# Substitutions in a minibinder against bacterial arsenate reductase

Target, bacterial arsenate reductase: MMVYGIKNCSTVKKALTWFDSHKIKYDFCDLKEDPIDEATLNAWFKKLPGHLTWDMLINKSSMTWRNLSEREKKLADKQESAIQLIIEKPTVMKRPLVAIDKKVVSLGFNEAIFKQLFKK

Starting binder, the initial reference: SILGMSDAEAEAYFRRHAAALERLERKDGSRLVQRLGRAFRYAWSLWRLRGRVRRETLRQAVERFYRLAREVMAEARRQGNEDLYLLAEAMLLN

Here is the predicted structure of the unmutated complex.
Amino acid sequence: MMVYGIKNCSTVKKALTWFDSHKIKYDFCDLKEDPIDEATLNAWFKKLPGHLTWDMLINKSSMTWRNLSEREKKLADKQESAIQLIIEKPTVMKRPLVAIDKKVVSLGFNEAIFKQLFKK
Amino acid sequence: SILGMSDAEAEAYFRRHAAALERLERKDGSRLVQRLGRAFRYAWSLWRLRGRVRRETLRQAVERFYRLAREVMAEARRQGNEDLYLLAEAMLLN
């Protein structure tokens, strides 16, 4: 199980603490150190679970989003250009992102959702 | 350097090393191999986008990849991981 995020993000820390407290094993990928490649993003967008859509991966509440130009924000209007935006500015991505077998299973942190998802 | 290659040369570079990396990844799941693979694929992603992204972003990704490849090569040597050492060396030699 892979968890993608930013090490110092409070929401990411809450998710990692929750996994640790429930003895759930994971590997962590820090987006600032190990940004996500195009092939991984394409695979995710192709196999999103039915309640997730590709545009949900973009965090329009992030500081990165707020600092984008209008032209850069328009990249988020289509799936292909949204991939370009995430590759170039990985901190725009919703976090934490949890992936199992190269498939996205959750975005963000909510304890009730995590309990249901991981049967705790 | 990838940045000094023609488009045809860079494409050949990425395809050659992608094939070698995939073969190694099938038999070596170590964190070093995973980190090298992520950095390589990220650099390749930006190279494919070279007309649509800032040149500085591409330059930084390529330089980070080379820095990591040197670190991986040194650590693979210390660990006696010959296959990983040879891959990292080949990536640096063009």

Every structure and outcome here comes from computational prediction, with nothing measured in a laboratory.

## Mutant 1

Problem. How does the binder fare with R41V+Y42F+R48V+V53K, in helix 2 and the following loop?

Solution. The modelled interface deteriorates. In the reference, binder R41 touches target D37, R48 forms a salt bridge with target E38, Y42 contacts target P35 and I87, and V53 meets target E88. The mutant cannot be placed reliably, but removing arginines beside acidic residues plausibly contributes.

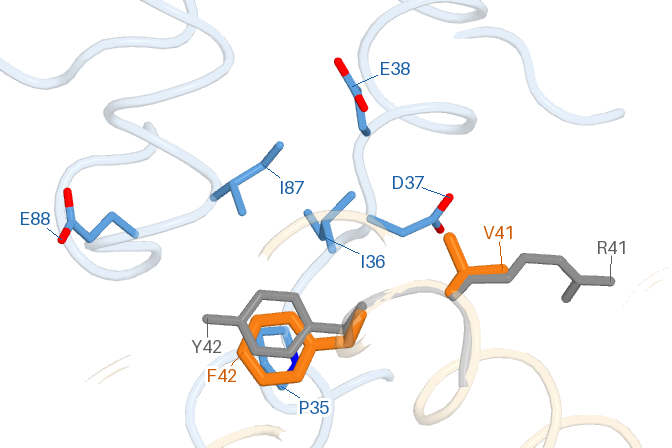
Y42F and R41V overlaid on the reference pose, with old side chains gray, new ones orange, and target residues including P35, D37 and I87 blue. Throughout, dashed lines are the polar contacts of just the one model drawn; the description keeps to bonds found in a majority of the models.

## Mutant 2

Problem. What does R41Y+S45A+L49P+R64K do in helices 2 and 3?

Solution. It scores below the reference. Besides R41, it replaces binder S45, which hydrogen-bonds to the target E38 backbone, L49, which rests against target Q84 and I87, and R64, which pairs with target D34. The new contacts are uncertain, though proline may disturb helix 2.

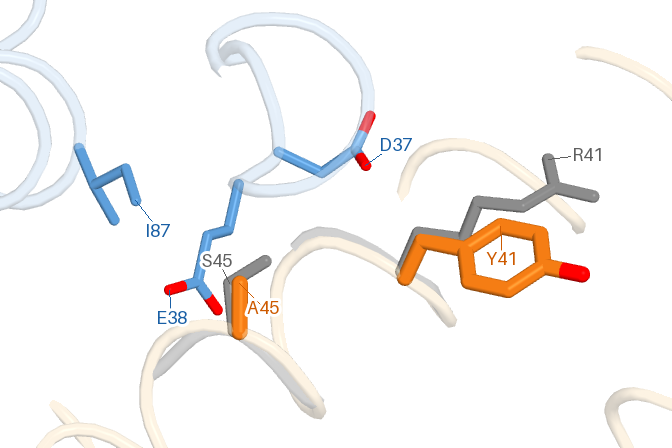
S45A and R41Y overlaid on the reference pose, near target D37, E38 and I87.

## Mutant 3

Problem. How does H17N+Y42F, in helices 1 and 2, compare?

Solution. The mutant scores lower. Binder H17 has no consistent target partner, whereas Y42 hydrogen-bonds to the target I87 backbone. Phenylalanine lacks the hydroxyl, a possible cause, but the mutant's placement is unresolved and H17N could also matter.

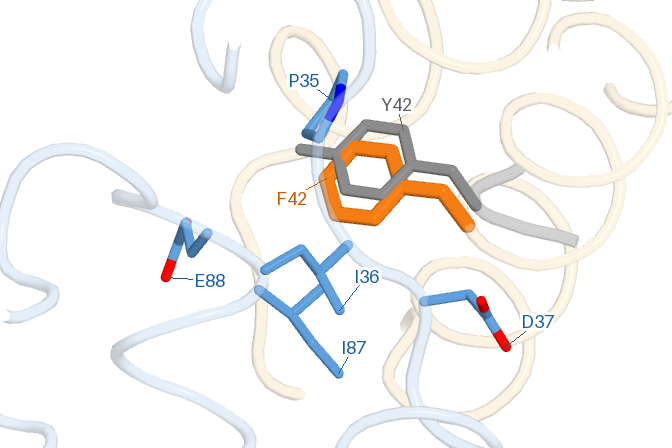
Y42F overlaid on the reference pose, near target P35, D37 and I87.

## Mutant 4

Problem. What follows from L46I+V53H, in helix 2 and the next loop?

Solution. The modelled interface deteriorates. Binder L46 originally lies against target I87, and V53 against target E88. Isoleucine branches closer to the backbone and histidine is larger and more polar, so either might fit poorly, though no dependable pose shows this.

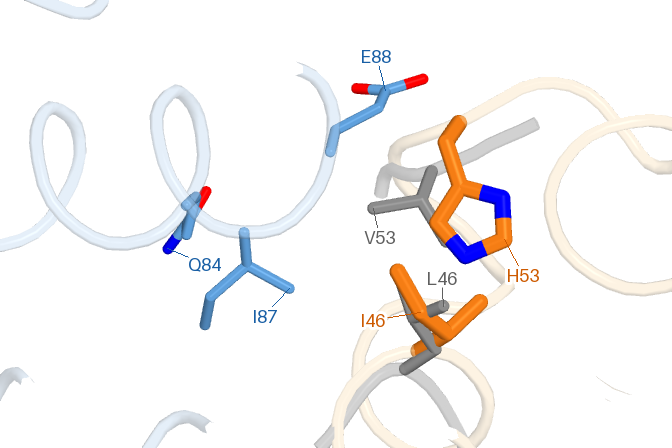
L46I and V53H with target Q84, I87 and E88.

## Mutant 5

Problem. S45R+E63R adds arginines to helices 2 and 3. What happens?

Solution. The pair scores below the reference. Binder S45 sits against target E38 and bonds to its backbone, while binder E63 makes no lasting contact. The new geometry is uncertain, but arginine may be too bulky at position 45 despite its complementary charge.

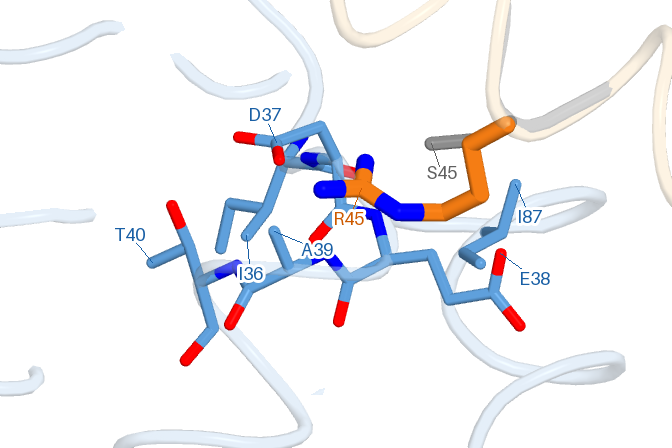
S45R overlaid on the reference pose, near target D37, E38 and I87.

## Mutant 6

Problem. Where does R35E+R38Y, both in helix 2, rank?

Solution. It falls below the reference. Binder R38 forms a salt bridge with target D34, while R35 has no regular partner. The prediction leaves the mutant's position unsettled, but a less positive helix may suit this acidic patch poorly.

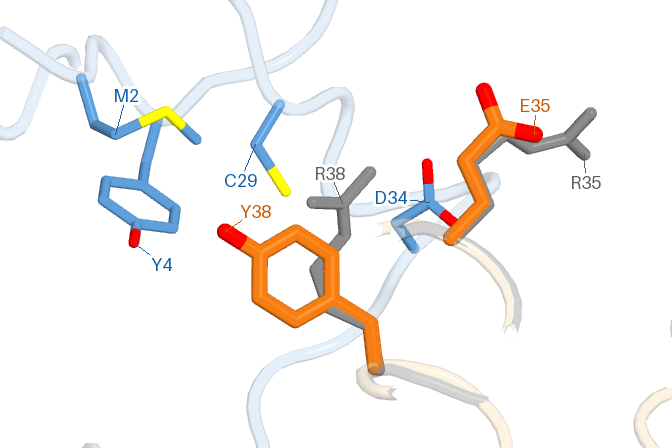
R38Y and R35E overlaid on the reference pose, near target M2, C29 and D34.

## Mutant 7

Problem. What is the effect of L46K+R48A+L49G+V53M, around the end of helix 2?

Solution. The modelled interface deteriorates. Both binder leucines originally cover target I87, with R48 pairing with target E38 and V53 touching target E88. Lost hydrophobic cover or a helix loosened by glycine could be responsible, although the mutant has no trustworthy placement.

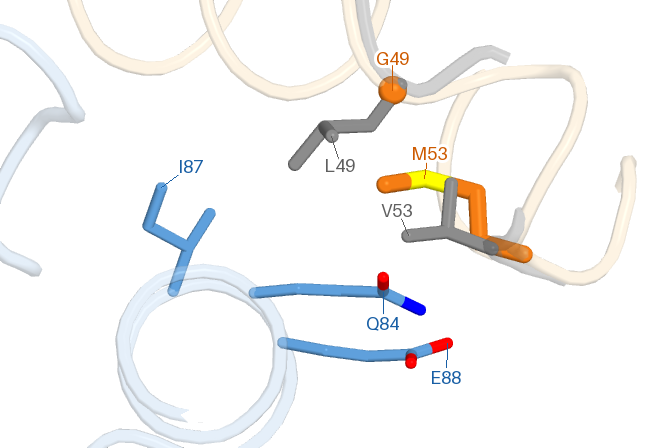
L49G and V53M overlaid on the reference pose, near target Q84, I87 and E88.

## Mutant 8

Problem. How does R38E+R41L+Y42S+R52E, in helix 2 and the following loop, perform?

Solution. It scores below the reference. The three binder arginines contact target D34, D37 and Q84 respectively, R52 through its backbone, and Y42 spans target P35 and I87. New contacts cannot be assigned, but charge repulsion and loss of the ring are both plausible costs.

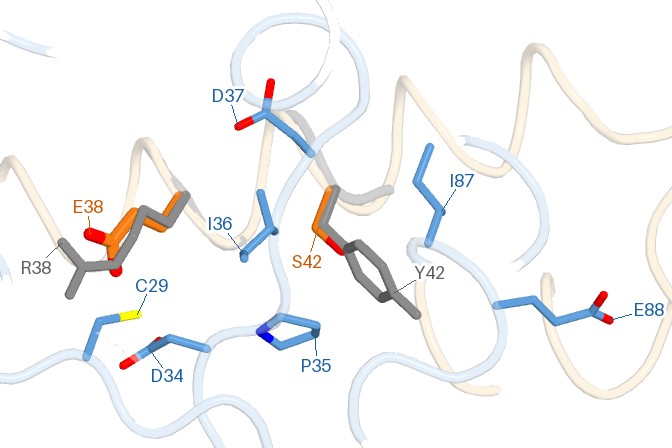
Y42S and R38E overlaid on the reference pose, near target D34, P35 and I87.

## Mutant 9

Problem. What comes of R35K+R41K+S45D+R52Q, along the same stretch?

Solution. The modelled interface deteriorates. The lysines keep their predecessors' charge, and binder Q52 could in principle keep the backbone bond to target Q84. Binder D45, however, would put an acid beside target E38. Without a reliable pose, that explanation is tentative.

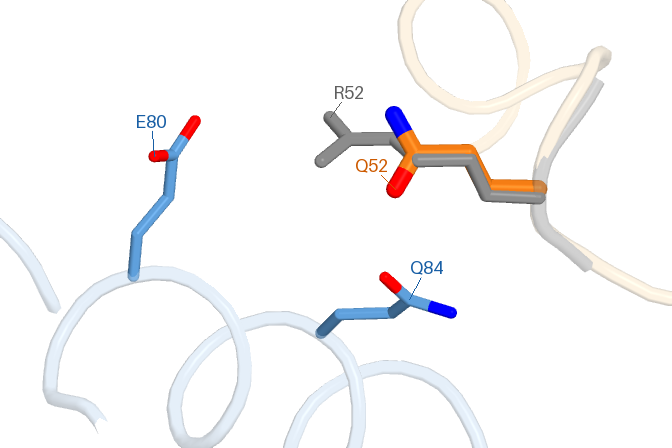
R52Q overlaid on the reference pose, near target E80 and Q84.

## Mutant 10

Problem. How does the design respond to T57D+Q60A in helix 3?

Solution. It scores lower. Binder T57 leans on target E88, while Q60 has no persistent contact. Aspartate may repel that glutamate, though the mutant's arrangement is too uncertain to confirm it.

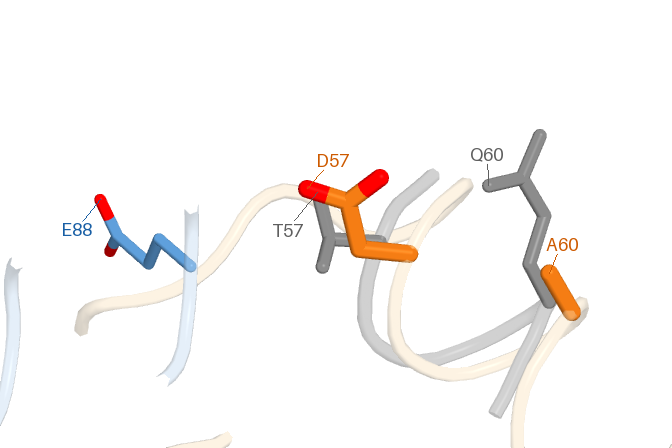
T57D and Q60A with target E88.

## Mutant 11

Problem. What results from R38K+Y42L+V53Y+T57K, running from helix 2 to helix 3?

Solution. The mutant scores below the starting design, which remains the reference. The substitutions alter the binder's partners for target D34 (R38), P35 and I87 (Y42), and E88 (V53 and T57). No clear pose emerges, and the cost cannot be traced to one position.

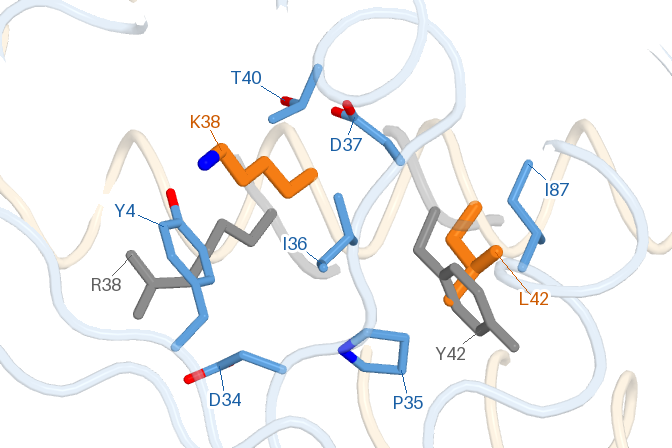
Y42L and R38K with target D34, P35 and I87.

## Mutant 12

Problem. How does R38Q+R48E+L49R+L68R, in helices 2 and 3, fare?

Solution. The modelled interface improves greatly, and this mutant becomes the reference. Binder L68 has no stable contact, but R68 forms a salt bridge with target D34 and a hydrogen bond to the target E33 backbone. Binder Q38 trades arginine's salt bridge for hydrogen bonds to the backbone of target D34 and P35. Nearby, binder R35 gains a bridge to target D34, R64 loses its own, and R31 settles against target M2 and D27.

Binder R49 gives up leucine's packing with target Q84 and I87 to pair with target E38, while binder E48 replaces a bridge to that residue with a like charge. The network around target D34 may outweigh this repulsion, but no substitution is isolated.

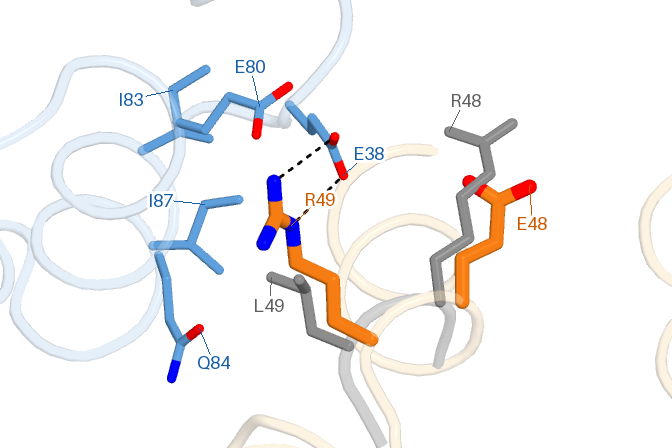
L49R and R48E with target E38, Q84 and I87.

## Mutant 13

Problem. What does L46V+R49L do in helix 2?

Solution. It scores about level with the reference, which is retained. Binder L49 exchanges the bridge to target E38 for packing against target Q84 and I87, while the shorter V46 only grazes I87. Binder Y42 also loses contact with target D37, and R64 its bond to the target K32 backbone. Gains and losses may cancel.

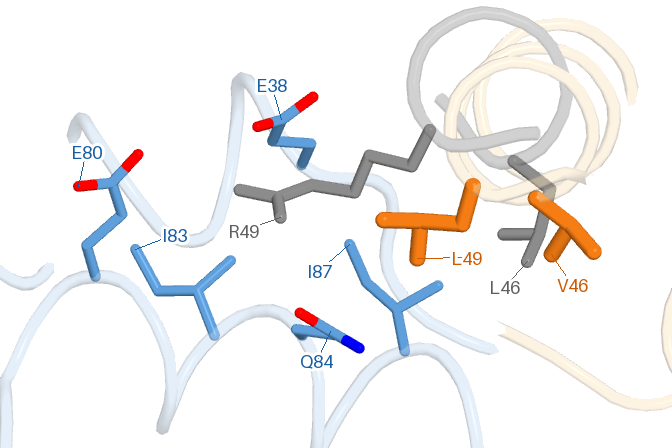
R49L and L46V with target E38, Q84 and I87.

## Mutant 14

Problem. Where does R41H+Y42I+V53T+R64Y, spanning helices 2 and 3, rank?

Solution. It scores far below the reference. There, binder Y42 lies across target P35, D37 and I87 and bonds to the I87 backbone. Binder R41 meets target D37, V53 target E88, and R64 target K32 and P35. The mutant cannot be positioned with confidence. Losing tyrosine is a reasonable suspect, since every mutant replacing it scores lower, though always alongside other substitutions.

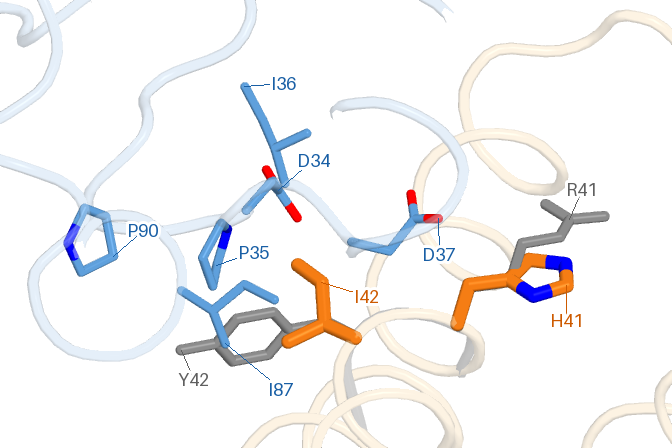
Y42I and R41H overlaid on the reference pose, near target P35, D37 and I87.

## Mutant 15

Problem. What follows from E48R+R54S, in helix 2 and the next loop?

Solution. The mutant scores above the reference and replaces it. Binder R48 turns a like-charge encounter with target E38 back into a salt bridge, the likeliest reason, since neither residue at binder position 54 holds a steady contact here. Binder R52 also gains packing with target Q84, while R64 loses its bond to the target K32 backbone.

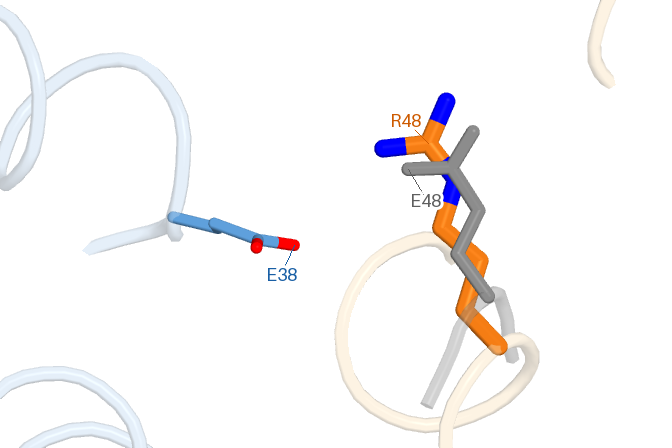
E48R with target E38.

## Mutant 16

Problem. How does L46A+R49L, in helix 2, compare?

Solution. The modelled interface improves markedly, and both substitutions are carried forward. Binder L49 abandons arginine's contacts with target E38 and Q84 to rest on target I87, which A46, unlike leucine, hardly reaches. Binder S45 gains packing against target E38, and the backbones of binder R52 and S54 bond to target Q84 and E88 respectively.

With binder R48 already pairing with target E38, position 49 may be free for hydrophobic packing, and alanine may let the helix and loop settle closer. Mutant 13 differs in both background and residue 46, so these explanations cannot be separated.

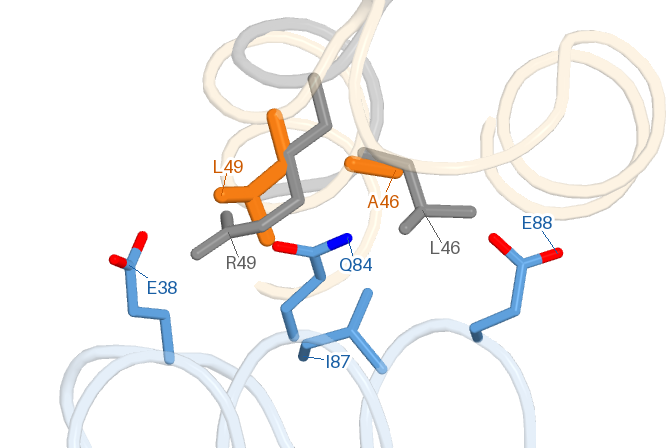
R49L and L46A with target E38, Q84, I87 and E88.

## Mutant 17

Problem. What is the effect of S30P+Q38R, in helix 2 and the loop before it?

Solution. The modelled interface deteriorates, so the reference stands. Binder Q38 touches target D34 and bonds to its backbone, whereas R38 lies against target C29. Binder R35 loses its bridge to target D34, R31 its contact with target M2, and Y42 its contact with target D37. Glutamine appears to suit this network better, although proline at binder position 30, without a steady contact itself, could reshape the loop.

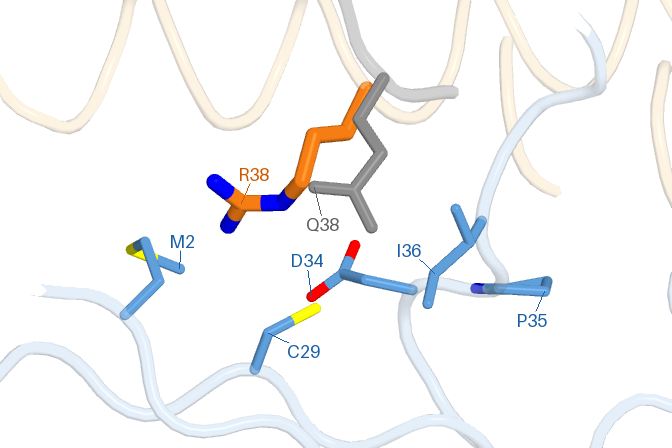
Q38R with target M2, C29 and D34.

## What the target wants from a binder

The best design is mutant 16, predicted to be far better than the start: SILGMSDAEAEAYFRRHAAALERLERKDGSRLVQRLGQAFRYAWSAWRLRGRVSRETLRQAVERFYRRAREVMAEARRQGNEDLYLLAEAMLLN

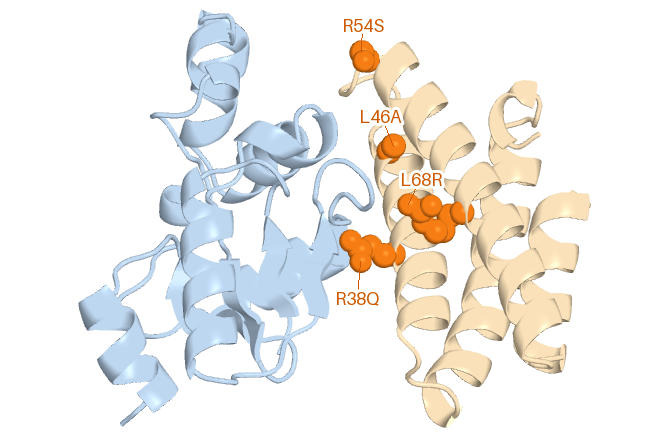
The final complex, with the target pale blue, the binder pale orange and side chains differing from the start as orange spheres.

The predictions favor positive side chains facing the target's acidic residues: binder R35 and R68 at target D34, R41 at target D37, and R48 at target E38. They also favor neutral hydrogen-bonding groups that reach the target backbone, namely binder Q38, Y42 and the small S45.

Around target I87, the preferred arrangement combines the binder's Y42 ring and L49 with a small alanine at 46. Binder residues 52 to 54 and T57 complete the interface at target Q84 and E88, partly through backbone bonds.

The predictions generally disfavor acids facing target acids, replacement of binder Y42, bulk or charge at 45, and proline or glycine at 49. Because every mutant combines substitutions, these preferences for individual positions remain inferences.